Client: The site on the murein DD-endopeptidase MepH mixes aromatic rings, exposed backbone and charges of both signs, much of it on loops. How does a small helical binder cover the greasy parts without stranding the polar ones?

The target is: MAIHRLEQQLGKPYVWGGTRPDQGFDCSGLVFYAYNKILEAKLPRTANEMYHYRRATIVANNDLRRGDLLFFHIHSREIADHMGVYLGDGQFIESPRTGETIRVSRLAEPFWQDHFLGARRILTEETIL

The 72-residue starting minibinder is: MTNAEIVREVLREAFEDMDEEDKKRTARDLVFEVMYHLDIDPEEALERFAEVFGEDEDLDLDELEEEVERLQ

Co-folded model of the target and the binder:
Amino acid sequence: MAIHRLEQQLGKPYVWGGTRPDQGFDCSGLVFYAYNKILEAKLPRTANEMYHYRRATIVANNDLRRGDLLFFHIHSREIADHMGVYLGDGQFIESPRTGETIRVSRLAEPFWQDHFLGARRILTEETIL
Amino acid sequence: MTNAEIVREVLREAFEDMDEEDKKRTARDLVFEVMYHLDIDPEEALERFAEVFGEDEDLDLDELEEEVERLQ
């Protein structure tokens, strides 16, 4: 259900601060939109807050599953400043940045490998309504 | 509404219920998101924040700049 909601947004524009389909989405706004209707507690708004969210399970790189959140540190040493959602088969969906649209990207690409910070799992029996 | 106006409205609503520490932490996080997402350097990101939050008494923009510089 949450992944389906994400996939429905493919091709929509990146909009900084956006959290709605009629507005557009930034990276965390896309996840905020897709996940908050099915979670017991609301996700925090920013990528770094989601990365440090106490209800999320840390996921090892070899244990990625569809629906896991992927976090990147592009301009900082330790702050997650970008994120996406793992779709399986080395792919994730993201709202990347201004001038671009929501798309599917590959985690194996050097840019994403070079900036990968970690993964979190928030869709569990303990967190879902 | 322009993208800047939408962002300003959303962030000011979120900040209304935050204490000073939460506000500082959130602003720092958002500067790094803005740098990547708008493809701008730290100086430009801070200028855009100043346009939105320059009147917020709880948010010291000089302090924010120093923290961003430290975390790069």

Consultant: Each side chain has to suit its neighbours in shape and charge, since burying a polar group without a partner costs energy. All structures and outcomes here are computed predictions, with no binding measurements behind them. Each step mutates the binder and is compared with the running best, initially the starting design, which the model cannot place on MepH with confidence.

Client: What does R70->Q do in the binder's fourth helix?

Consultant: R70 has no known partner, given that uncertain placement. The mutant scores about level with the start and is not kept. Removing this positive charge leaves the docking just as unsettled.

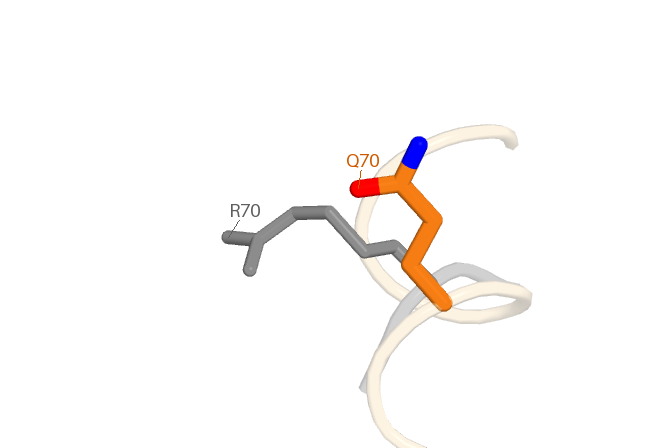
R70->Q, with no target residue near enough to draw; close-ups show the old side chain in gray, the new in orange and target residues in blue. These views use one predicted model apiece and draw its polar contacts as dashes; the description keeps to bonds found in a majority of the models.

Client: And next door, L71->I?

Consultant: L71 likewise has no contacts to rely on. The mutant scores below the start. Isoleucine branches closer to the backbone and suits a helix less well than leucine, which may contribute.

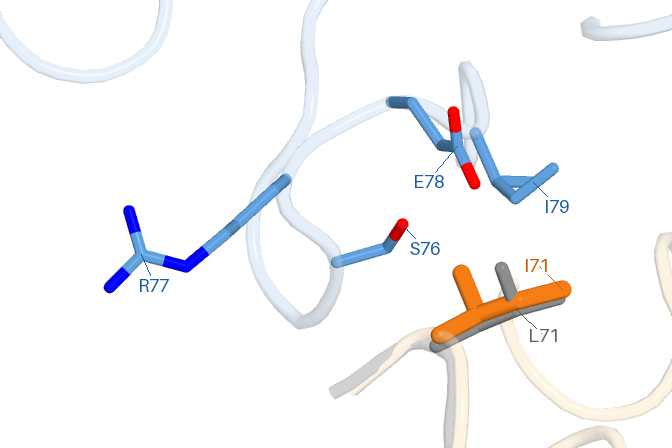
L71->I, with target residues S76, R77, E78 and I79.

Client: What about N3->Y + E33->L, in the first and second helices?

Consultant: Neither original residue can be assigned a partner. The pair underperforms in silico. Both mutations make the surface more hydrophobic without establishing a binding mode, and their effects cannot be separated.

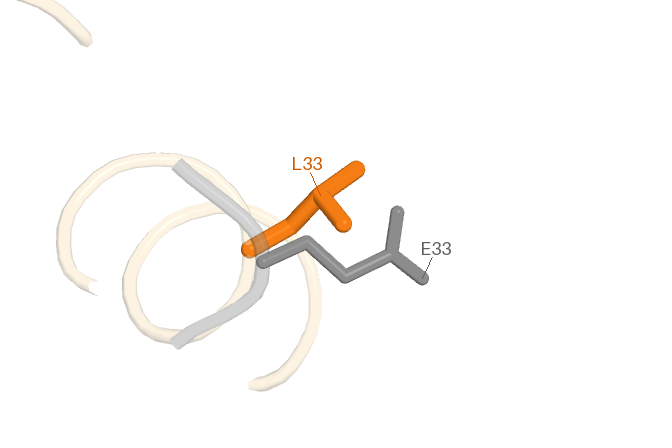
E33->L, with the old binder laid onto the new pose and no target residue near enough to draw.

Client: Suppose the charge there is reversed, with E33->R?

Consultant: That swaps a glutamate of unknown contacts for a long cation, and the design scores below the start. Its placement remains doubtful, so no particular clash can be blamed.

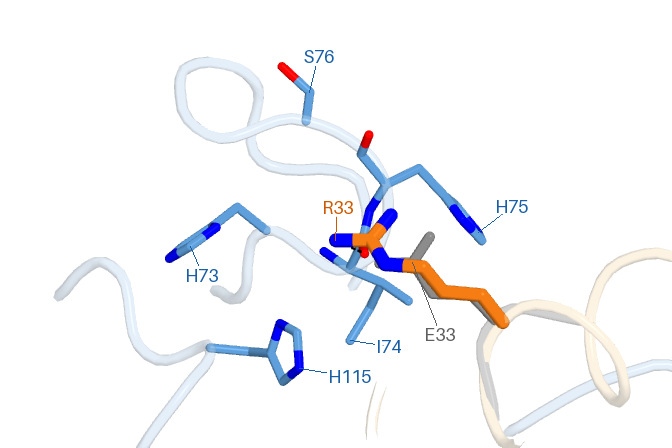
E33->R, with the old binder laid onto the new pose and target residues H73, I74, H75, S76 and H115.

Client: How does F32->R fare, on the same helix?

Consultant: What the F32 ring touches is still unclear. Replacing it underperforms in silico. Losing a broad hydrophobic surface could hurt either folding or docking, and the unreliable pose cannot say which.

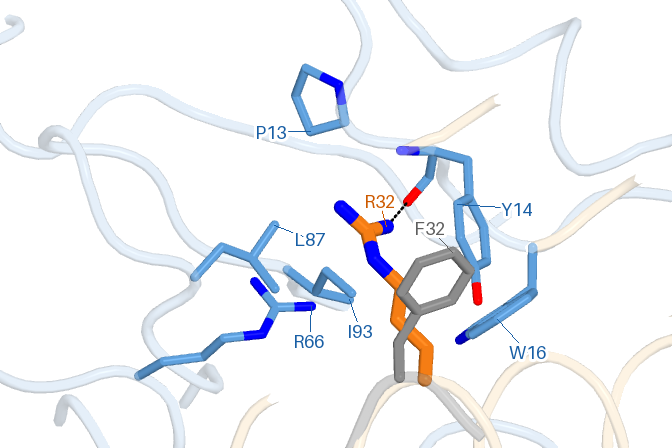
F32->R, with the old binder laid onto the new pose and target residues P13, Y14, W16, R66, L87 and I93.

Client: What if the glutamate is trimmed, E33->A?

Consultant: This removes the unplaced carboxylate and adds no bulk. The result falls below the start, again without a dependable pose. Alanine is comfortable in helices, so I infer that the glutamate supplies something beyond helix stability.

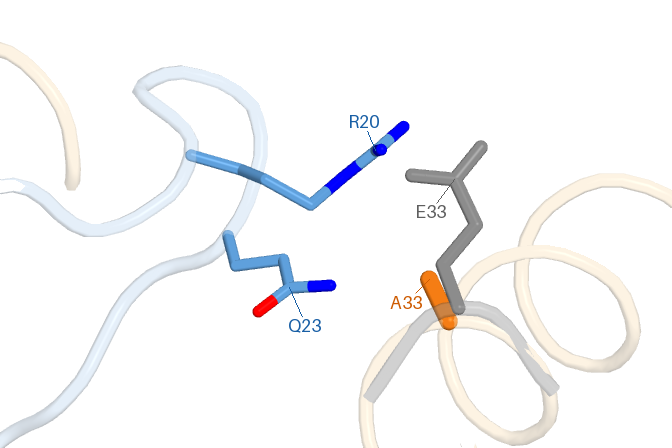
E33->A, with the old binder laid onto the new pose and target residues R20 and Q23.

Client: And E33->K?

Consultant: The same acid, its partners still unknown, becomes a flexible amine. The mutant underperforms the start. There are no trustworthy contacts to explain it, but the result agrees with a preference for glutamate.

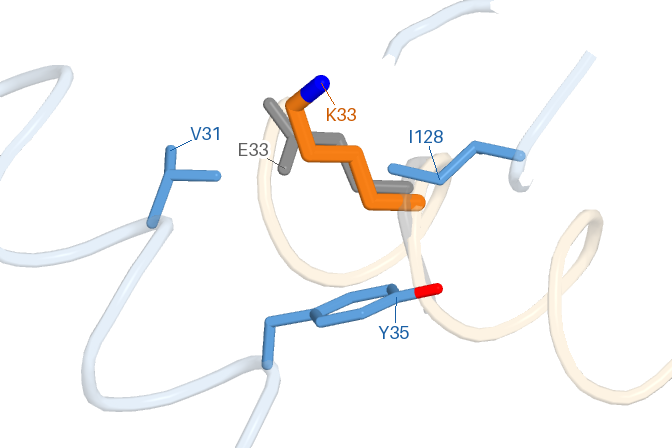
E33->K, with the old binder laid onto the new pose and target residues V31, Y35 and I128.

Client: Back in the fourth helix, what does L71->F give?

Consultant: The leucine, still without a defined neighbour, becomes an aromatic ring. The design scores on a par with the start and is not retained. The extra bulk seems tolerated but does not settle the docking.

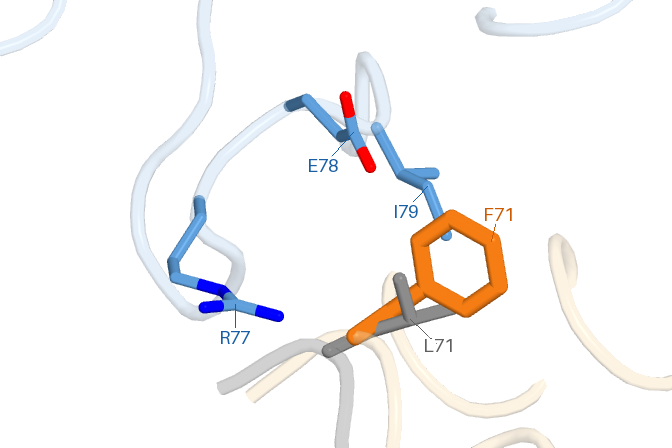
L71->F, with target residues R77, E78 and I79.

Client: How about D29->N + Q72->L?

Consultant: D29 is in the second helix and Q72 at the chain's end, neither with an identifiable partner. The pair makes no appreciable difference and is left out. The pose stays uncertain, and two neutral mutations would look the same as two that cancel.

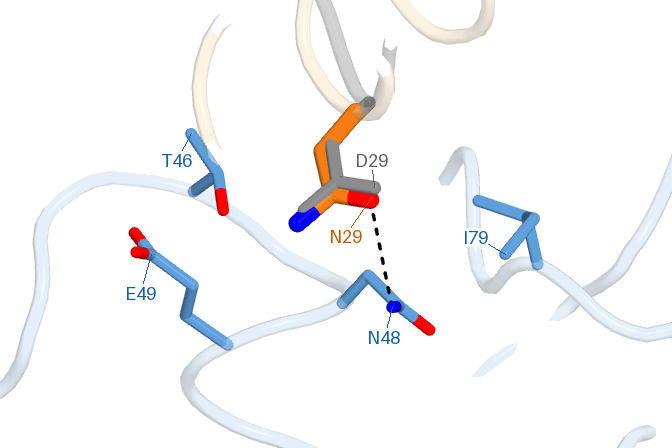
D29->N, with target residues T46, N48, E49 and I79.

Client: And D29->H alone?

Consultant: Here that small acid, with no established contacts, gives way to a larger, mostly neutral ring. It scores below the start. Size or shape may matter, though the placement is too unsure to tell.

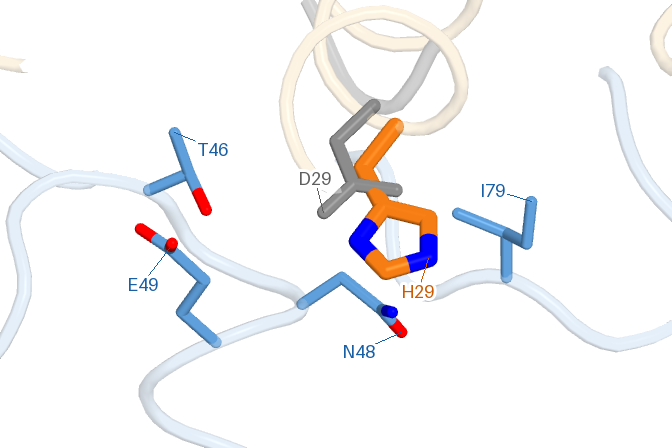
D29->H, with target residues T46, N48, E49 and I79.

Client: What happens with E33->D + L71->A?

Consultant: Both side chains get shorter, and neither has a known partner to lose. The combination underperforms, with docking unresolved. Keeping a negative charge at binder position 33 does not protect this design, but the alanine could equally be responsible.

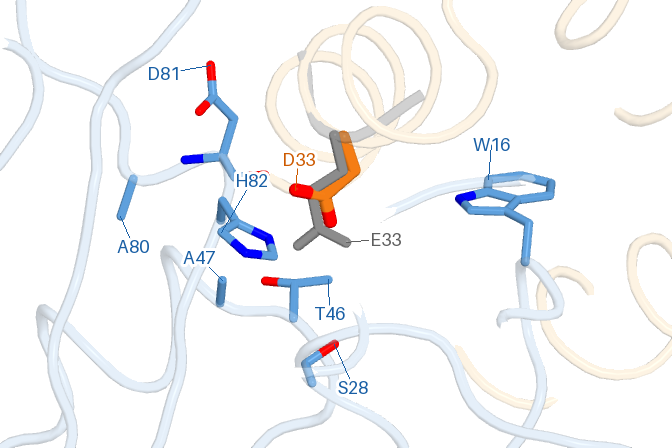
E33->D, with target residues W16, S28, T46, A47, A80, D81 and H82.

Client: What about H37->Q, late in the second helix?

Consultant: The histidine's contacts are undetermined. The mutant scores much like the start, which remains the running best. Glutamine can mimic some of histidine's hydrogen bonding, but a tie between two poorly placed designs says little.

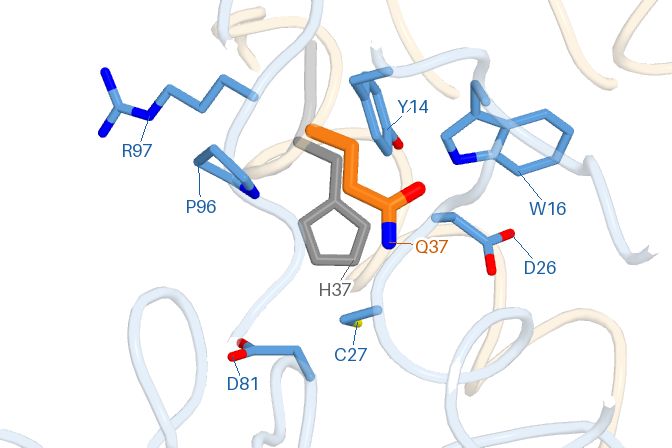
H37->Q, with target residues Y14, W16, D26, C27, D81, P96 and R97.

Client: And M18->Y, in the loop after the first helix?

Consultant: M18 has no assignable contact either. With tyrosine, the modelled interface improves, and this becomes the running best. The binder now has a credible placement, with Y18 hydrogen bonding to the target's E49. Tyrosine offers a hydroxyl on a rigid ring, a good partner for a carboxylate that methionine cannot match, and this plausibly helps fix the orientation.

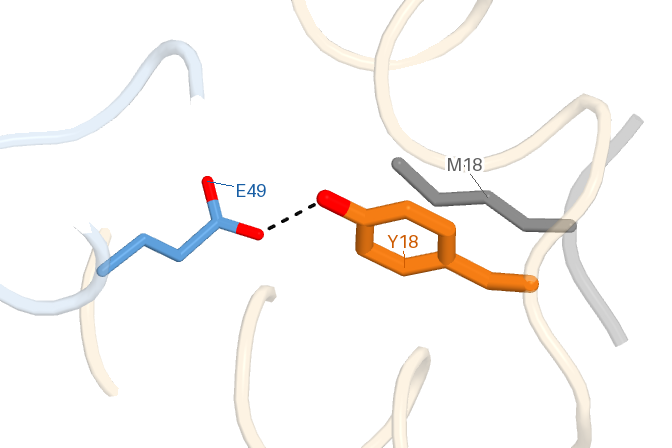
M18->Y, with target residue E49.

Client: What does E33->K do on this new background?

Consultant: The binder's E33 now hydrogen bonds to the backbone of target A47 and lies against target D81. With lysine, the modelled interface deteriorates. K33 forms a salt bridge with the target's D26 and rests on its W16, as the binder's H37 now does too, but it also comes near the target's positive R45. The lost backbone bond and that repulsion probably outweigh the gains. A need for glutamate's reach and hydrogen bond acceptors would fit the earlier substitutions here as well.

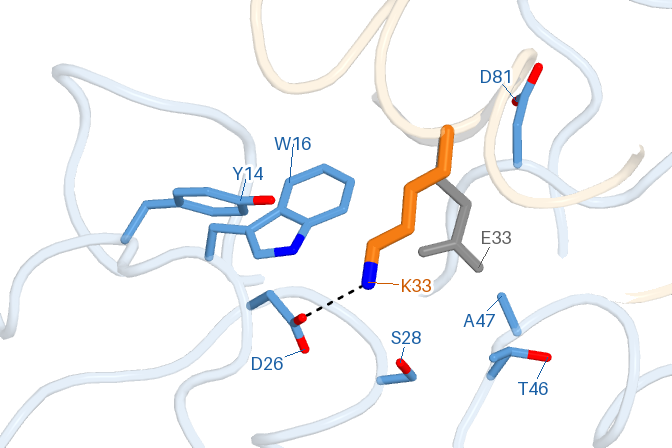
E33->K, with target residues Y14, W16, D26, S28, T46, A47 and D81.

Client: What if two acids become amides, D29->N + D39->N?

Consultant: The binder's D29 hydrogen bonds to target N48 and touches target I79, while its D39, in the loop after the second helix, forms a salt bridge with target R97. The double mutant scores below the running best, and the model can no longer place it reliably. Asparagine keeps roughly the shape but lacks the charge, so losing the salt bridge is a likely cause. Neither mutation is isolated, however.

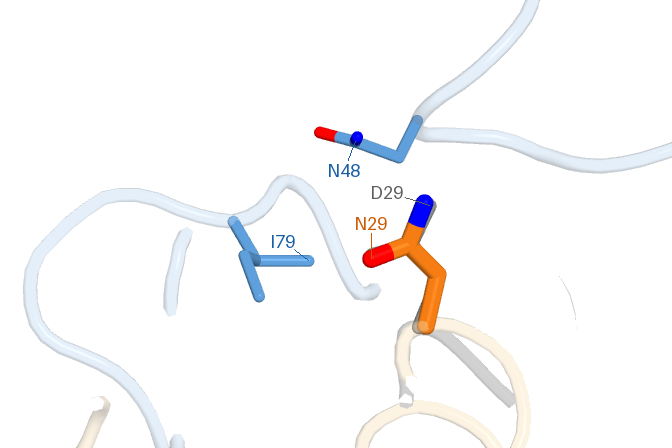
D29->N, with target residues N48 and I79.

Client: How does V10->Q + E55->D turn out?

Consultant: V10, in the binder's first helix, sits against target G17, and E55 is in a binder loop with no lasting hold on MepH. The pair outperforms the running best in silico by a wide margin, and both are carried forward.

Q10 hydrogen bonds to the backbone of target G17 and to the target's T19 and Q23, while D55 remains unengaged. The binder's V7 shifts from target W16 onto V15, G17 and Q23, and the binder's L38 also leaves W16. A long amide can satisfy polar groups on this loop where valine cannot, so Q10 is the likelier contributor, although D55 could act indirectly.

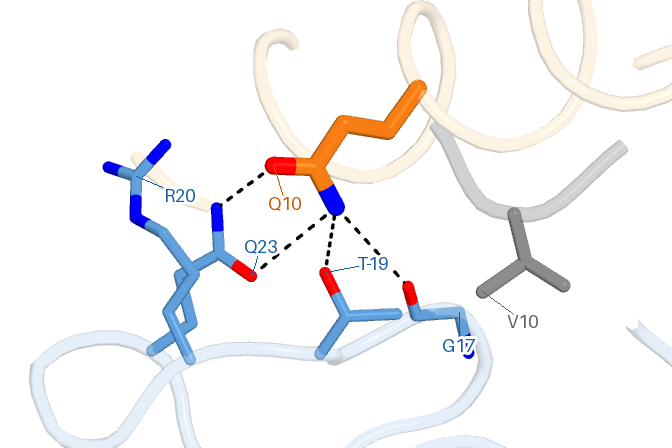
V10->Q, with the old binder laid onto the new pose and target residues G17, T19, R20 and Q23.

Client: What about D17->G, beside the binder's Y18?

Consultant: This loop aspartate makes no persistent contact with the target. Yet the mutant scores far below the running best. The glycine finds no partner either, and further away the binder's V7 loses target V15 and Q23, while its Q10 loses the backbone bond to target G17. Glycine allows much more backbone freedom, so I suspect a looser loop lets the first helix slip.

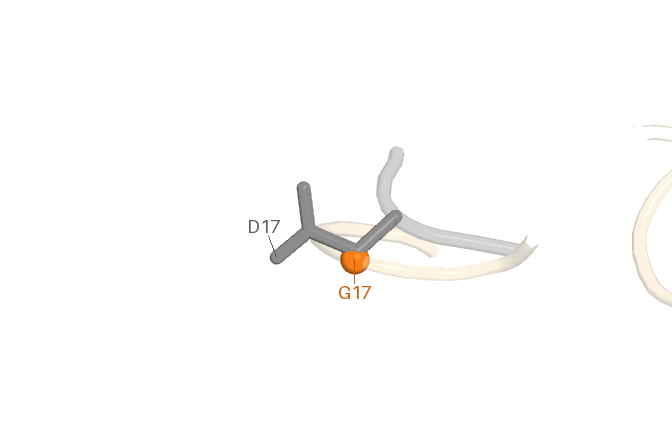
D17->G, with no target residue near enough to draw.

Client: And L11->A + V52->M?

Consultant: The binder's L11, in the first helix, covers target W16 and G17, and its V52, in the third, also meets W16. The modelled interface deteriorates sharply. Neither replacement keeps a stable contact, and the binder's A14 and F15 come away from target R45, with F15 also leaving target T46. Alanine is probably too short to reach the tryptophan, and methionine may fit poorly where compact valine sat, but their shares of the loss are unknown.

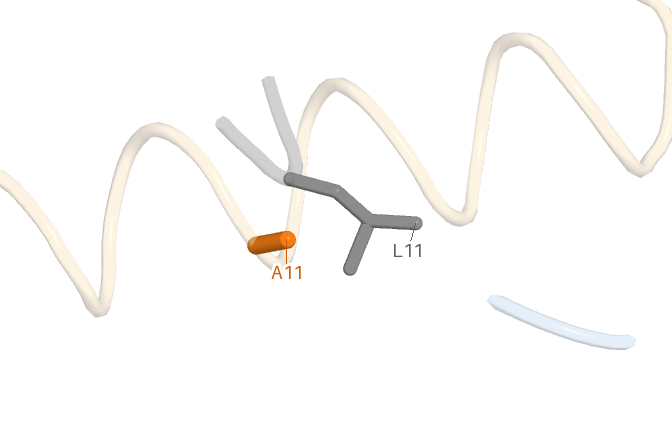
L11->A, with the old binder laid onto the new pose and no target residue near enough to draw.

Client: What does V34->I do, in the second helix?

Consultant: The binder's V34 also rests against target W16. The mutant scores above the running best and replaces it. I34 keeps that contact, and its extra carbon may fill the space beside the ring more snugly while preserving the branched shape. The binder's V7 loses target V15 and its Q10 loses the backbone bond to target G17, so the contacts alone do not explain the gain.

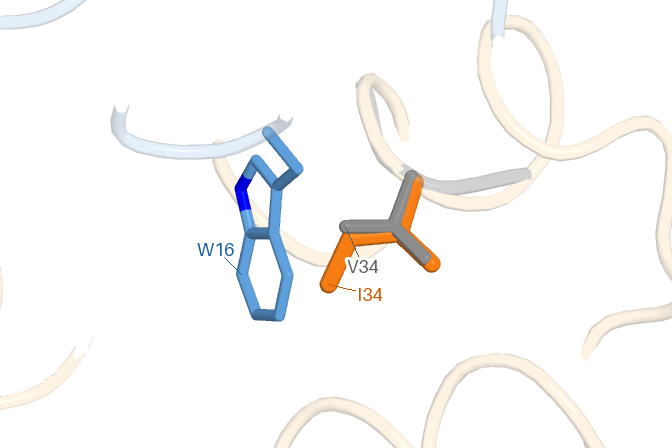
V34->I, with target residue W16.

Client: Which design is best overall?

Consultant: The one carrying V10->Q + M18->Y + V34->I + E55->D. It scores far above the start and has a confidently predicted interface, though whether it really binds is unknown.

Its sequence is: MTNAEIVREQLREAFEDYDEEDKKRTARDLVFEIMYHLDIDPEEALERFAEVFGDDEDLDLDELEEEVERLQ

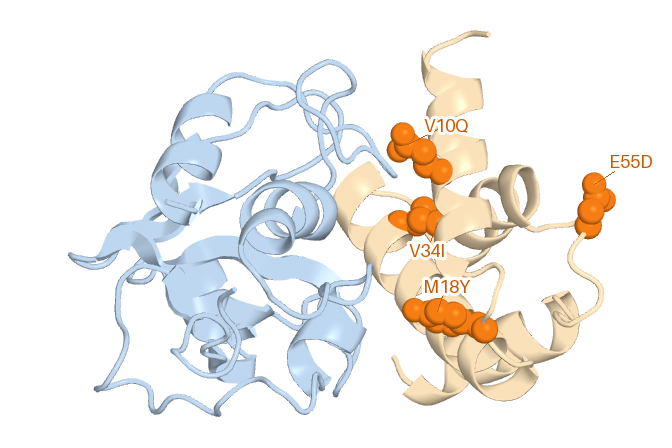
The final complex, with the target in pale blue, the binder in pale orange and side chains that differ from the start as orange spheres.

Client: So what does this target want from a binder?

Consultant: The predictions favor a close hydrophobic fit around the target's W16, supplied by the binder's L11, I34 and V52. Around that they favor well-matched polar groups: the binder's Q10 amide for target T19 and Q23, its Y18 hydroxyl for target E49, and its E33 carboxylate for the backbone of target A47, even with the target's like-charged D26 nearby. The binder's D29 and D39 pair with target N48 and R97, though the evidence for needing their charges is joint.

Other support comes mainly from the modelled structure. The binder's F15 lies on target R45 and T46, F32 on H75, S76 and I79, and Y36 on I74, H82, R97 and F111. Its H37 hydrogen bonds to target Y14 and H82, and its L71 backbone pairs with that of target R77.

On the binder, the predictions argue against replacing E33, especially with a cation, putting arginine at 32 or histidine at 29, neutralizing D29 and D39 together, or disturbing L11 and V52 together. They also disfavor glycine at binder position 17, where a residue that never holds the target may still keep the contacting ones in place.